User: The target is a YbgC/FadM family acyl-CoA thioesterase from Pseudomonadota: MHKNFFHNVKVYYEDTDAGGIVYYANYLKFLERARTEALVTLGFNNKKIKNDFEAQIIVKSCNIEYKISAHLEDELTIRSFVKSITKTSFFMNQFIKRGEDLIVEAKVHLVFVNKEGKPMKIPDTLFQDFKPYFCDTIKL

The starting binder is a nanobody: EVKLVESGGGLVQPGGSLRLSCAASGSLSSLFVVGWYRQTPGKQRDLVADITNLGATWYGDSVKGRFTISRDNTKNTVYLQMNSLKPEDTAVYYCYGFDRRNRDYWGQGTQVTVSS

A model of the two together, with the target as the first chain:
Amino acid sequence: MHKNFFHNVKVYYEDTDAGGIVYYANYLKFLERARTEALVTLGFNNKKIKNDFEAQIIVKSCNIEYKISAHLEDELTIRSFVKSITKTSFFMNQFIKRGEDLIVEAKVHLVFVNKEGKPMKIPDTLFQDFKPYFCDTIKL
Amino acid sequence: EVKLVESGGGLVQPGGSLRLSCAASGSLSSLFVVGWYRQTPGKQRDLVADITNLGATWYGDSVKGRFTISRDNTKNTVYLQMNSLKPEDTAVYYCYGFDRRNRDYWGQGTQVTVSS
Repeated sequence: MHKNFFHNVKVYYEDTDAGGIVYYANYLKFLERARTEALVTLGFNNKKIKNDFEAQIIVKSCNIEYKISAHLEDELTIRSFVKSITKTSFFMNQFIKRGEDLIVEAKVHLVFVNKEGKPMKIPDTLFQDFKPYFCDTIKL
Repeated sequence: EVKLVESGGGLVQPGGSLRLSCAASGSLSSLFVVGWYRQTPGKQRDLVADITNLGATWYGDSVKGRFTISRDNTKNTVYLQMNSLKPEDTAVYYCYGFDRRNRDYWGQGTQVTVSS
């Protein structure tokens, strides 16, 4: 079974521009919160990753497409899943929806790095915990 | 605790339609995500469709455009409208729910058979 991660976000004034729509850069924050909550779902968090593995997960790249604007007090759902995994990194697909409307689609390349900021092998235990959430296809 | 019970399965000809229902014995509103998976013998369960408490929907590739999921919290029920059914849609369909504490809830399944 392939499971996904879900996270809800409500849009507040601090997220919007003067026109009342979400400022485009703030979608990156929503996506990051969803990824952090995915770690929590697995029984981890960023502090545990640092303490247990002397490591950090960083974003190497993000491809983001803005389909429809989100507005003040919209309630959004972020769906996230692991598309693929390598020795040192993993690729996540993330989607933001308001109801049936696709707001944002993103592809995020995440790298597991050591204290010196250099790529390191994903710990086997973390790799095994992500495995049920690996999904090759979802159509929006 | 939430219990999920499916109904509406059966035998249908190719091109036909069926509507599946999933009744929740607890509060459906306590489930973050509800939806449908299906399983053919010897394979893993595959996502058919799901819908969140905010109405966000997703569909598996093979069913998009033919199936529609909906959620009625006042009736504590999730529906799957299946149109243009194909023999490859033959499977056991499971109602599935997921709460905010990462707890999974599964129904016992209902058989859908599309005769060729």

Where does it sit?

Reply: It lies against the target's strands around F6, N8, T77, R79 and K97, and reaches the N-terminal loop, with CDR2 supplying much of the contact. Numbering is sequential along each chain, not an antibody scheme. All structures here are computed, and each change in binding is a prediction model's score for the interface, not a measurement. Every trial is compared with the template, the best design so far.

User: The first trial combines F32E and D50S. What happens?

Reply: In the template, binder F32 rests on target F6 and N8, and binder D50 forms a salt bridge with target R79. The variant is a far poorer predicted binder, and the model cannot place it reliably. Losing the aromatic packing, the charge pair or both could be responsible. The template stays.

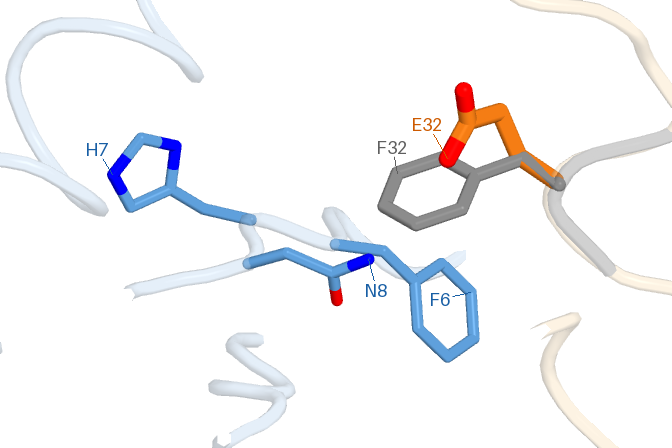
F32E near target F6, H7 and N8, with the variant laid onto the template's pose, the old side chain gray, the new one orange and target residues blue. Each close-up shows one of several predicted models, with close polar atoms joined by dashes; the discussion ignores those that don't recur across predictions.

User: What about V33I?

Reply: Binder V33, in CDR1, lies against target F6. The mutation is inferior by the score and is dropped. Isoleucine still meets F6, but binder N53 loses its hydrogen bond to target N8, and binder K64 lets go of target L140. The extra carbon may nudge a close fit out of register.

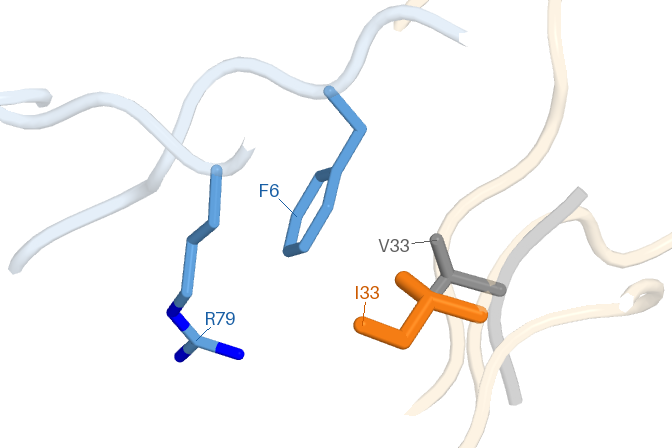
V33I with target F6 and R79.

User: And L54F, in CDR2?

Reply: The leucine touches target N8 and E75. Phenylalanine gives a better predicted binder, which becomes the template. The ring keeps both contacts and adds target L76, while binder T52 gains a hydrogen bond to target T77. A broad, flat side chain probably covers this strand surface more fully.

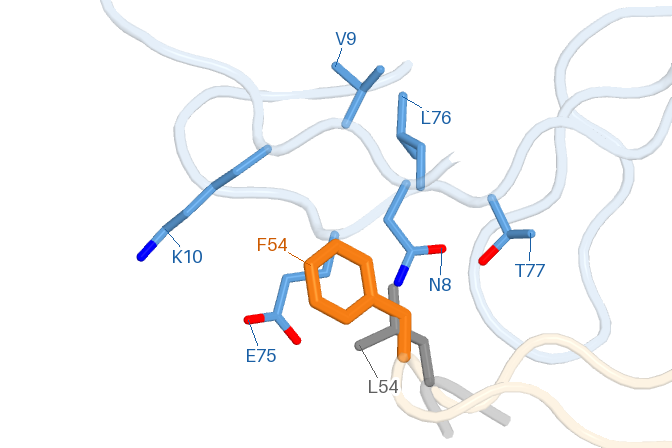
L54F with target N8, E75, L76 and T77.

User: How does F98Q fare?

Reply: Binder F98, in CDR3, has no consistent contact with the target. The variant is superior by the score, so Q98 is carried forward. Glutamine lies against target F6, and the backbone of binder N102 gains a hydrogen bond to target K3. Replacing a bulky ring with something polar may let CDR3 settle against the target.

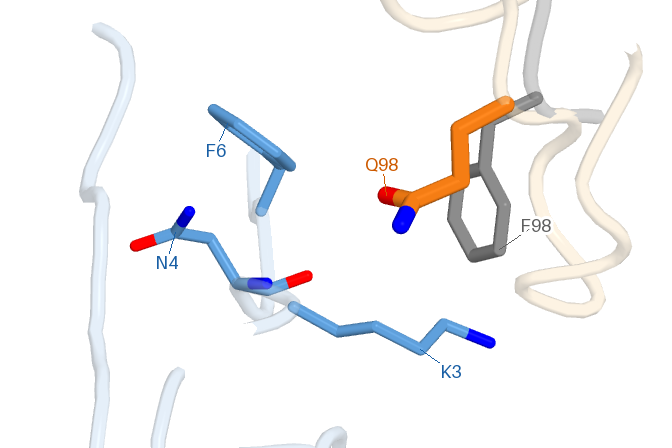
F98Q with target K3, N4 and F6.

User: What do D50E and N102W do together?

Reply: Binder D50 pairs with target R79. Binder N102 touches target T41 and hydrogen-bonds to Y133 and, through its backbone, to K3. This pair is far inferior by the score, and neither mutation is kept. E50 loses the salt bridge and only grazes F6. W102 keeps K3 and T41 and adds target F5 and E37, but gives up the Y133 bond. The added packing seems not to repay the lost polar contacts, though this trial cannot divide the blame.

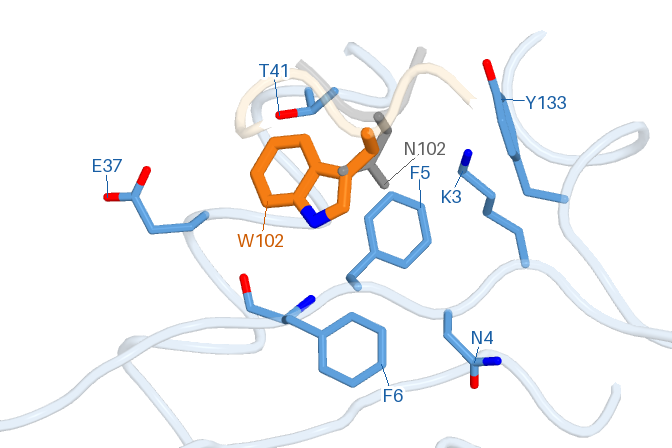
N102W with target K3, F5, E37, T41 and Y133.

User: What is the effect of F54R?

Reply: Binder F54 covers target N8, E75 and L76. Arginine makes a poorer predicted binder, so F54 stays. R54 still touches N8 and forms a salt bridge with E75, but it misses L76, and binder T52 loses its hold on target T77. An exposed charge pair is apparently worth less here than a ring's packing.

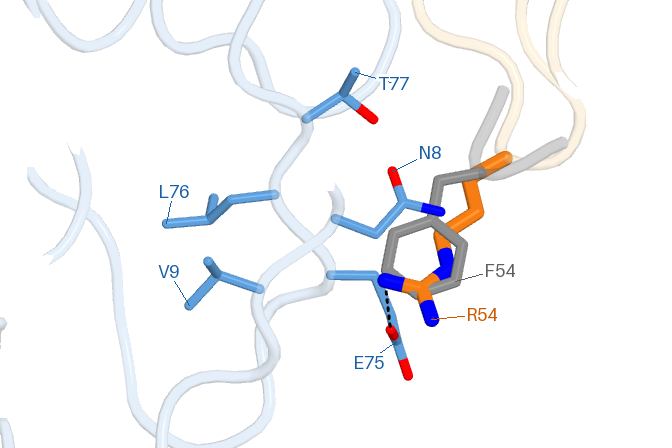
F54R with target N8, E75, L76 and T77.

User: And F54W?

Reply: This replaces the same ring on target N8, E75 and L76. Predicted binding is about level, and the template is unchanged. Tryptophan keeps N8 and E75 and trades L76 for V9 and K10. The position seems to suit an aromatic face, with no benefit from a larger one.

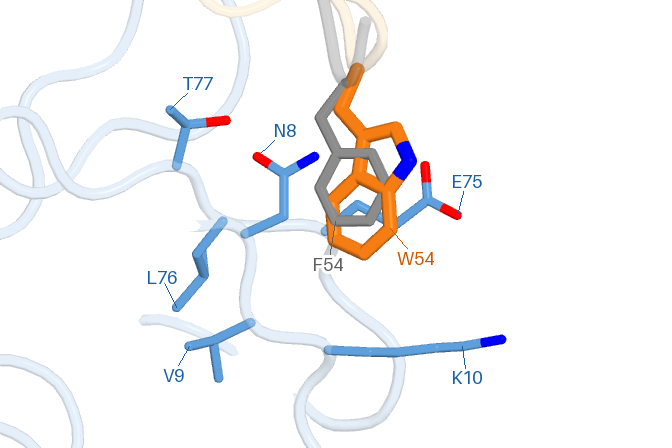
F54W with target N8, V9, K10, E75 and L76.

User: What does G55L do next door?

Reply: Binder G55 only brushes target G99. The variant is comparable by the score and is not adopted. Leucine makes no more contact than glycine, and binder F54 slips off target L76. The new side chain probably points away from the interface.

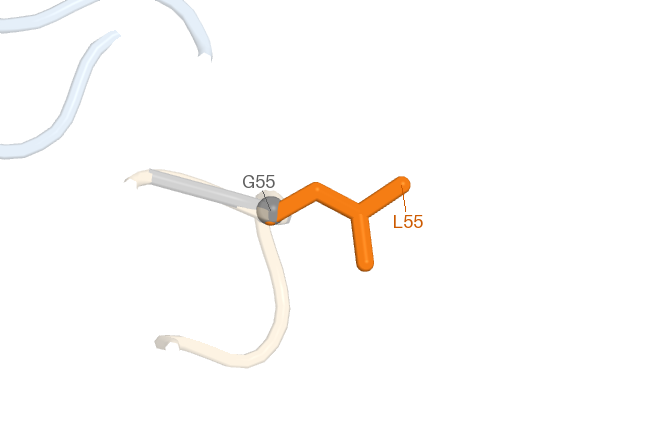
G55L, with no target residue close enough to be drawn.

User: The next trial has A56W and Y59R. How does it compare?

Reply: Binder A56 sits on target T77, while binder Y59 hardly reaches target E100. The result is a poorer predicted binder, and both mutations are discarded. W56 spreads over target T77, R79, F95 and K97, and R59 finds no lasting partner. The nanobody shifts, gaining hydrogen bonds to target H2 and N4 but breaking binder T52's contacts with T77. Tryptophan's bulk may force that move, although Y59R could also contribute.

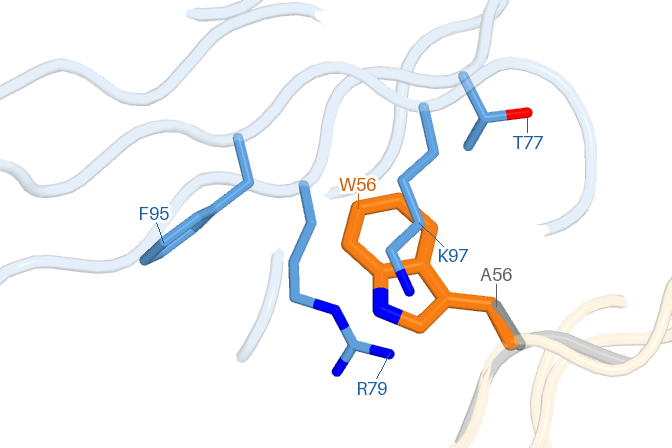
A56W with target T77, R79, F95 and K97, the old binder laid onto the new pose.

User: What about D50E alone?

Reply: Binder D50 holds the salt bridge to target R79. By the score the variant is inferior, so aspartate remains. Glutamate has the same charge, yet the bridge disappears and the side chain merely skims target F6. Binder W58 gains contact with F6 as binder Q98 loses it. Side-chain length therefore seems to matter as well as charge. The larger drop with N102W included suggests that mutation carries its own cost.

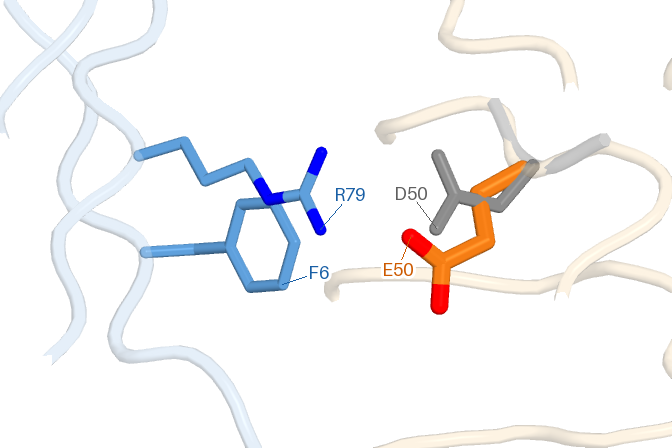
D50E with target F6 and R79.

User: How do N53D and T57Q fare together?

Reply: Binder N53 hydrogen-bonds to target N8, and the backbone of binder T57 bonds to target K97 and G99. The pair yields a better predicted binder and enters the template. D53 keeps the N8 bond, and Q57 keeps both backbone bonds while reaching target E100. That added contact may help, as may the new charge at 53, but neither mutation is isolated.

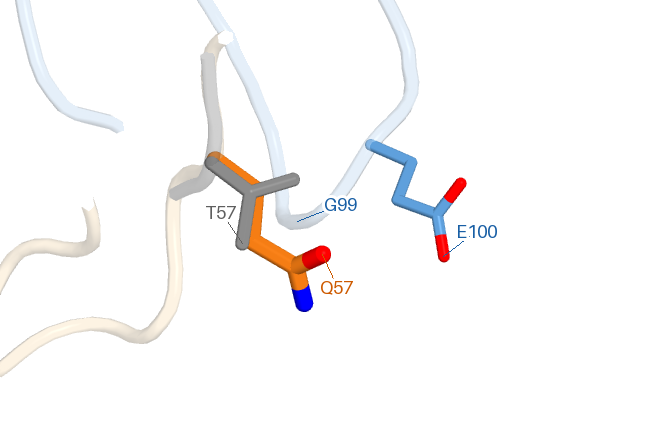
T57Q with target G99 and E100.

User: What happens with Q98S?

Reply: Binder Q98 now touches target F6 and hydrogen-bonds to the backbone of target N4. Serine is neither superior nor inferior by the score, and Q98 is retained. S98 has no stable target contact, so glutamine's contacts appear dispensable. The earlier gain here may owe more to removing phenylalanine.

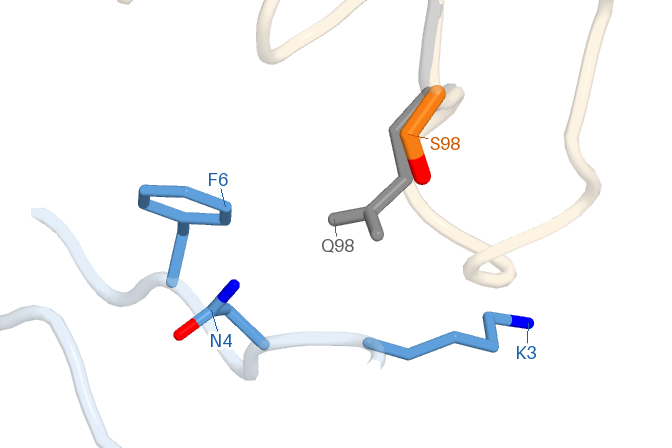
Q98S with target K3, N4 and F6.

User: And Q57D?

Reply: Binder Q57 lies against target E100, with its backbone bonded to target K97 and G99. The change makes a poorer predicted binder and is not kept. Aspartate adds a salt bridge to K97, keeps the backbone bond to it and still touches E100, but the G99 bond goes. That loss, and a negative charge beside E100, plausibly outweigh the new pairing.

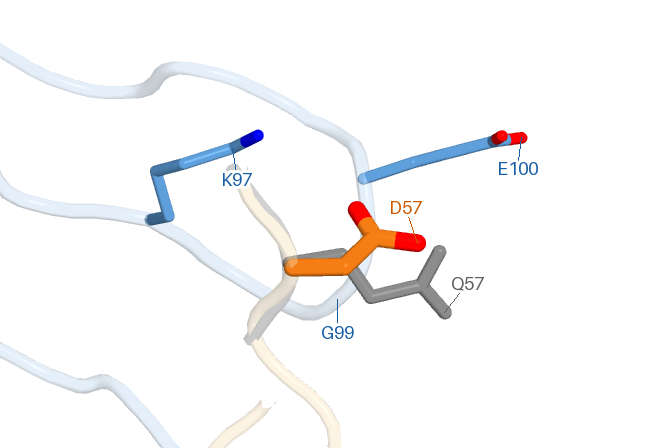
Q57D with target K97, G99 and E100.

User: What does A56K do?

Reply: The methyl group of binder A56 rests on target T77. With lysine the design is far inferior by the score, so alanine stays. No dependable pose emerges, leaving no contacts to explain the drop. A long, positive side chain may be crowded here and repelled by target K97; crowding would also fit the variant carrying W56.

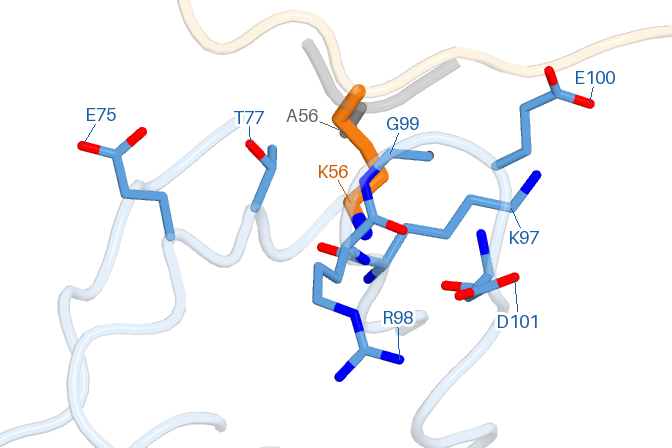
A56K near target E75, T77, K97 and E100, with the variant laid onto the template's pose.

User: And T52Y?

Reply: Binder T52 nestles against target F6 and T77 and hydrogen-bonds to T77. Tyrosine makes a much poorer predicted binder and is rejected. The model finds no trustworthy placement, so the cause is uncertain, but a large ring probably cannot fit this space or reproduce threonine's short-range bond.

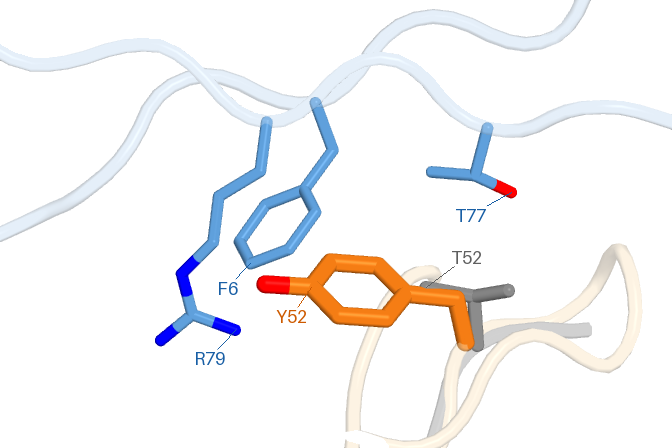
T52Y near target F6, T77 and R79, with the variant laid onto the template's pose.

User: Which design is best overall?

Reply: The one carrying N53D, L54F, T57Q and F98Q. It is a far better predicted binder than the start, with a confidently modelled interface.

Its sequence is: EVKLVESGGGLVQPGGSLRLSCAASGSLSSLFVVGWYRQTPGKQRDLVADITDFGAQWYGDSVKGRFTISRDNTKNTVYLQMNSLKPEDTAVYYCYGQDRRNRDYWGQGTQVTVSS

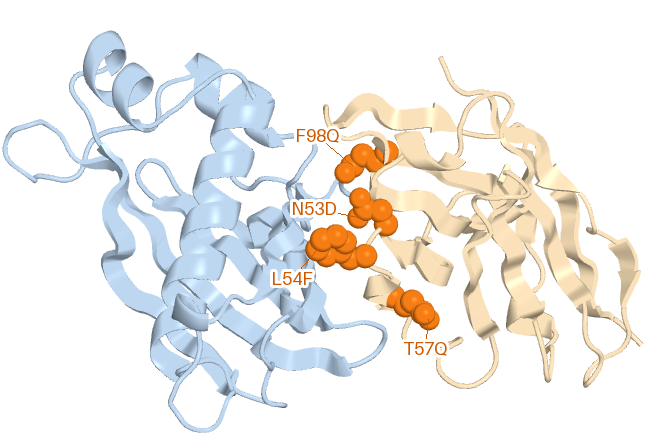
The whole final complex, with the target pale blue, the binder pale orange and side chains that differ from the start as orange spheres.

User: What does this target want from a binder?

Reply: The predictions favor a close fit around target F6, T77 and R79. On the binder, that means keeping F32 and V33 against F6, small T52 and A56 against T77, and the short acid D50 paired with R79. Binder position 54 does best with an aromatic ring over target N8 and E75. The favored design combines D53, bonded to N8, with a neutral Q57 whose backbone bonds to target K97 and G99. At binder 98, either glutamine or serine is preferable to phenylalanine, and N102 supplies polar contacts to target K3 and Y133.

The predictions argue against added bulk at binder 33, 52 and 56, and probably 102, and against lengthening the acid at 50. They also disfavor arginine at 54 and aspartate at 57, where each new salt bridge comes at the expense of existing packing or hydrogen bonds.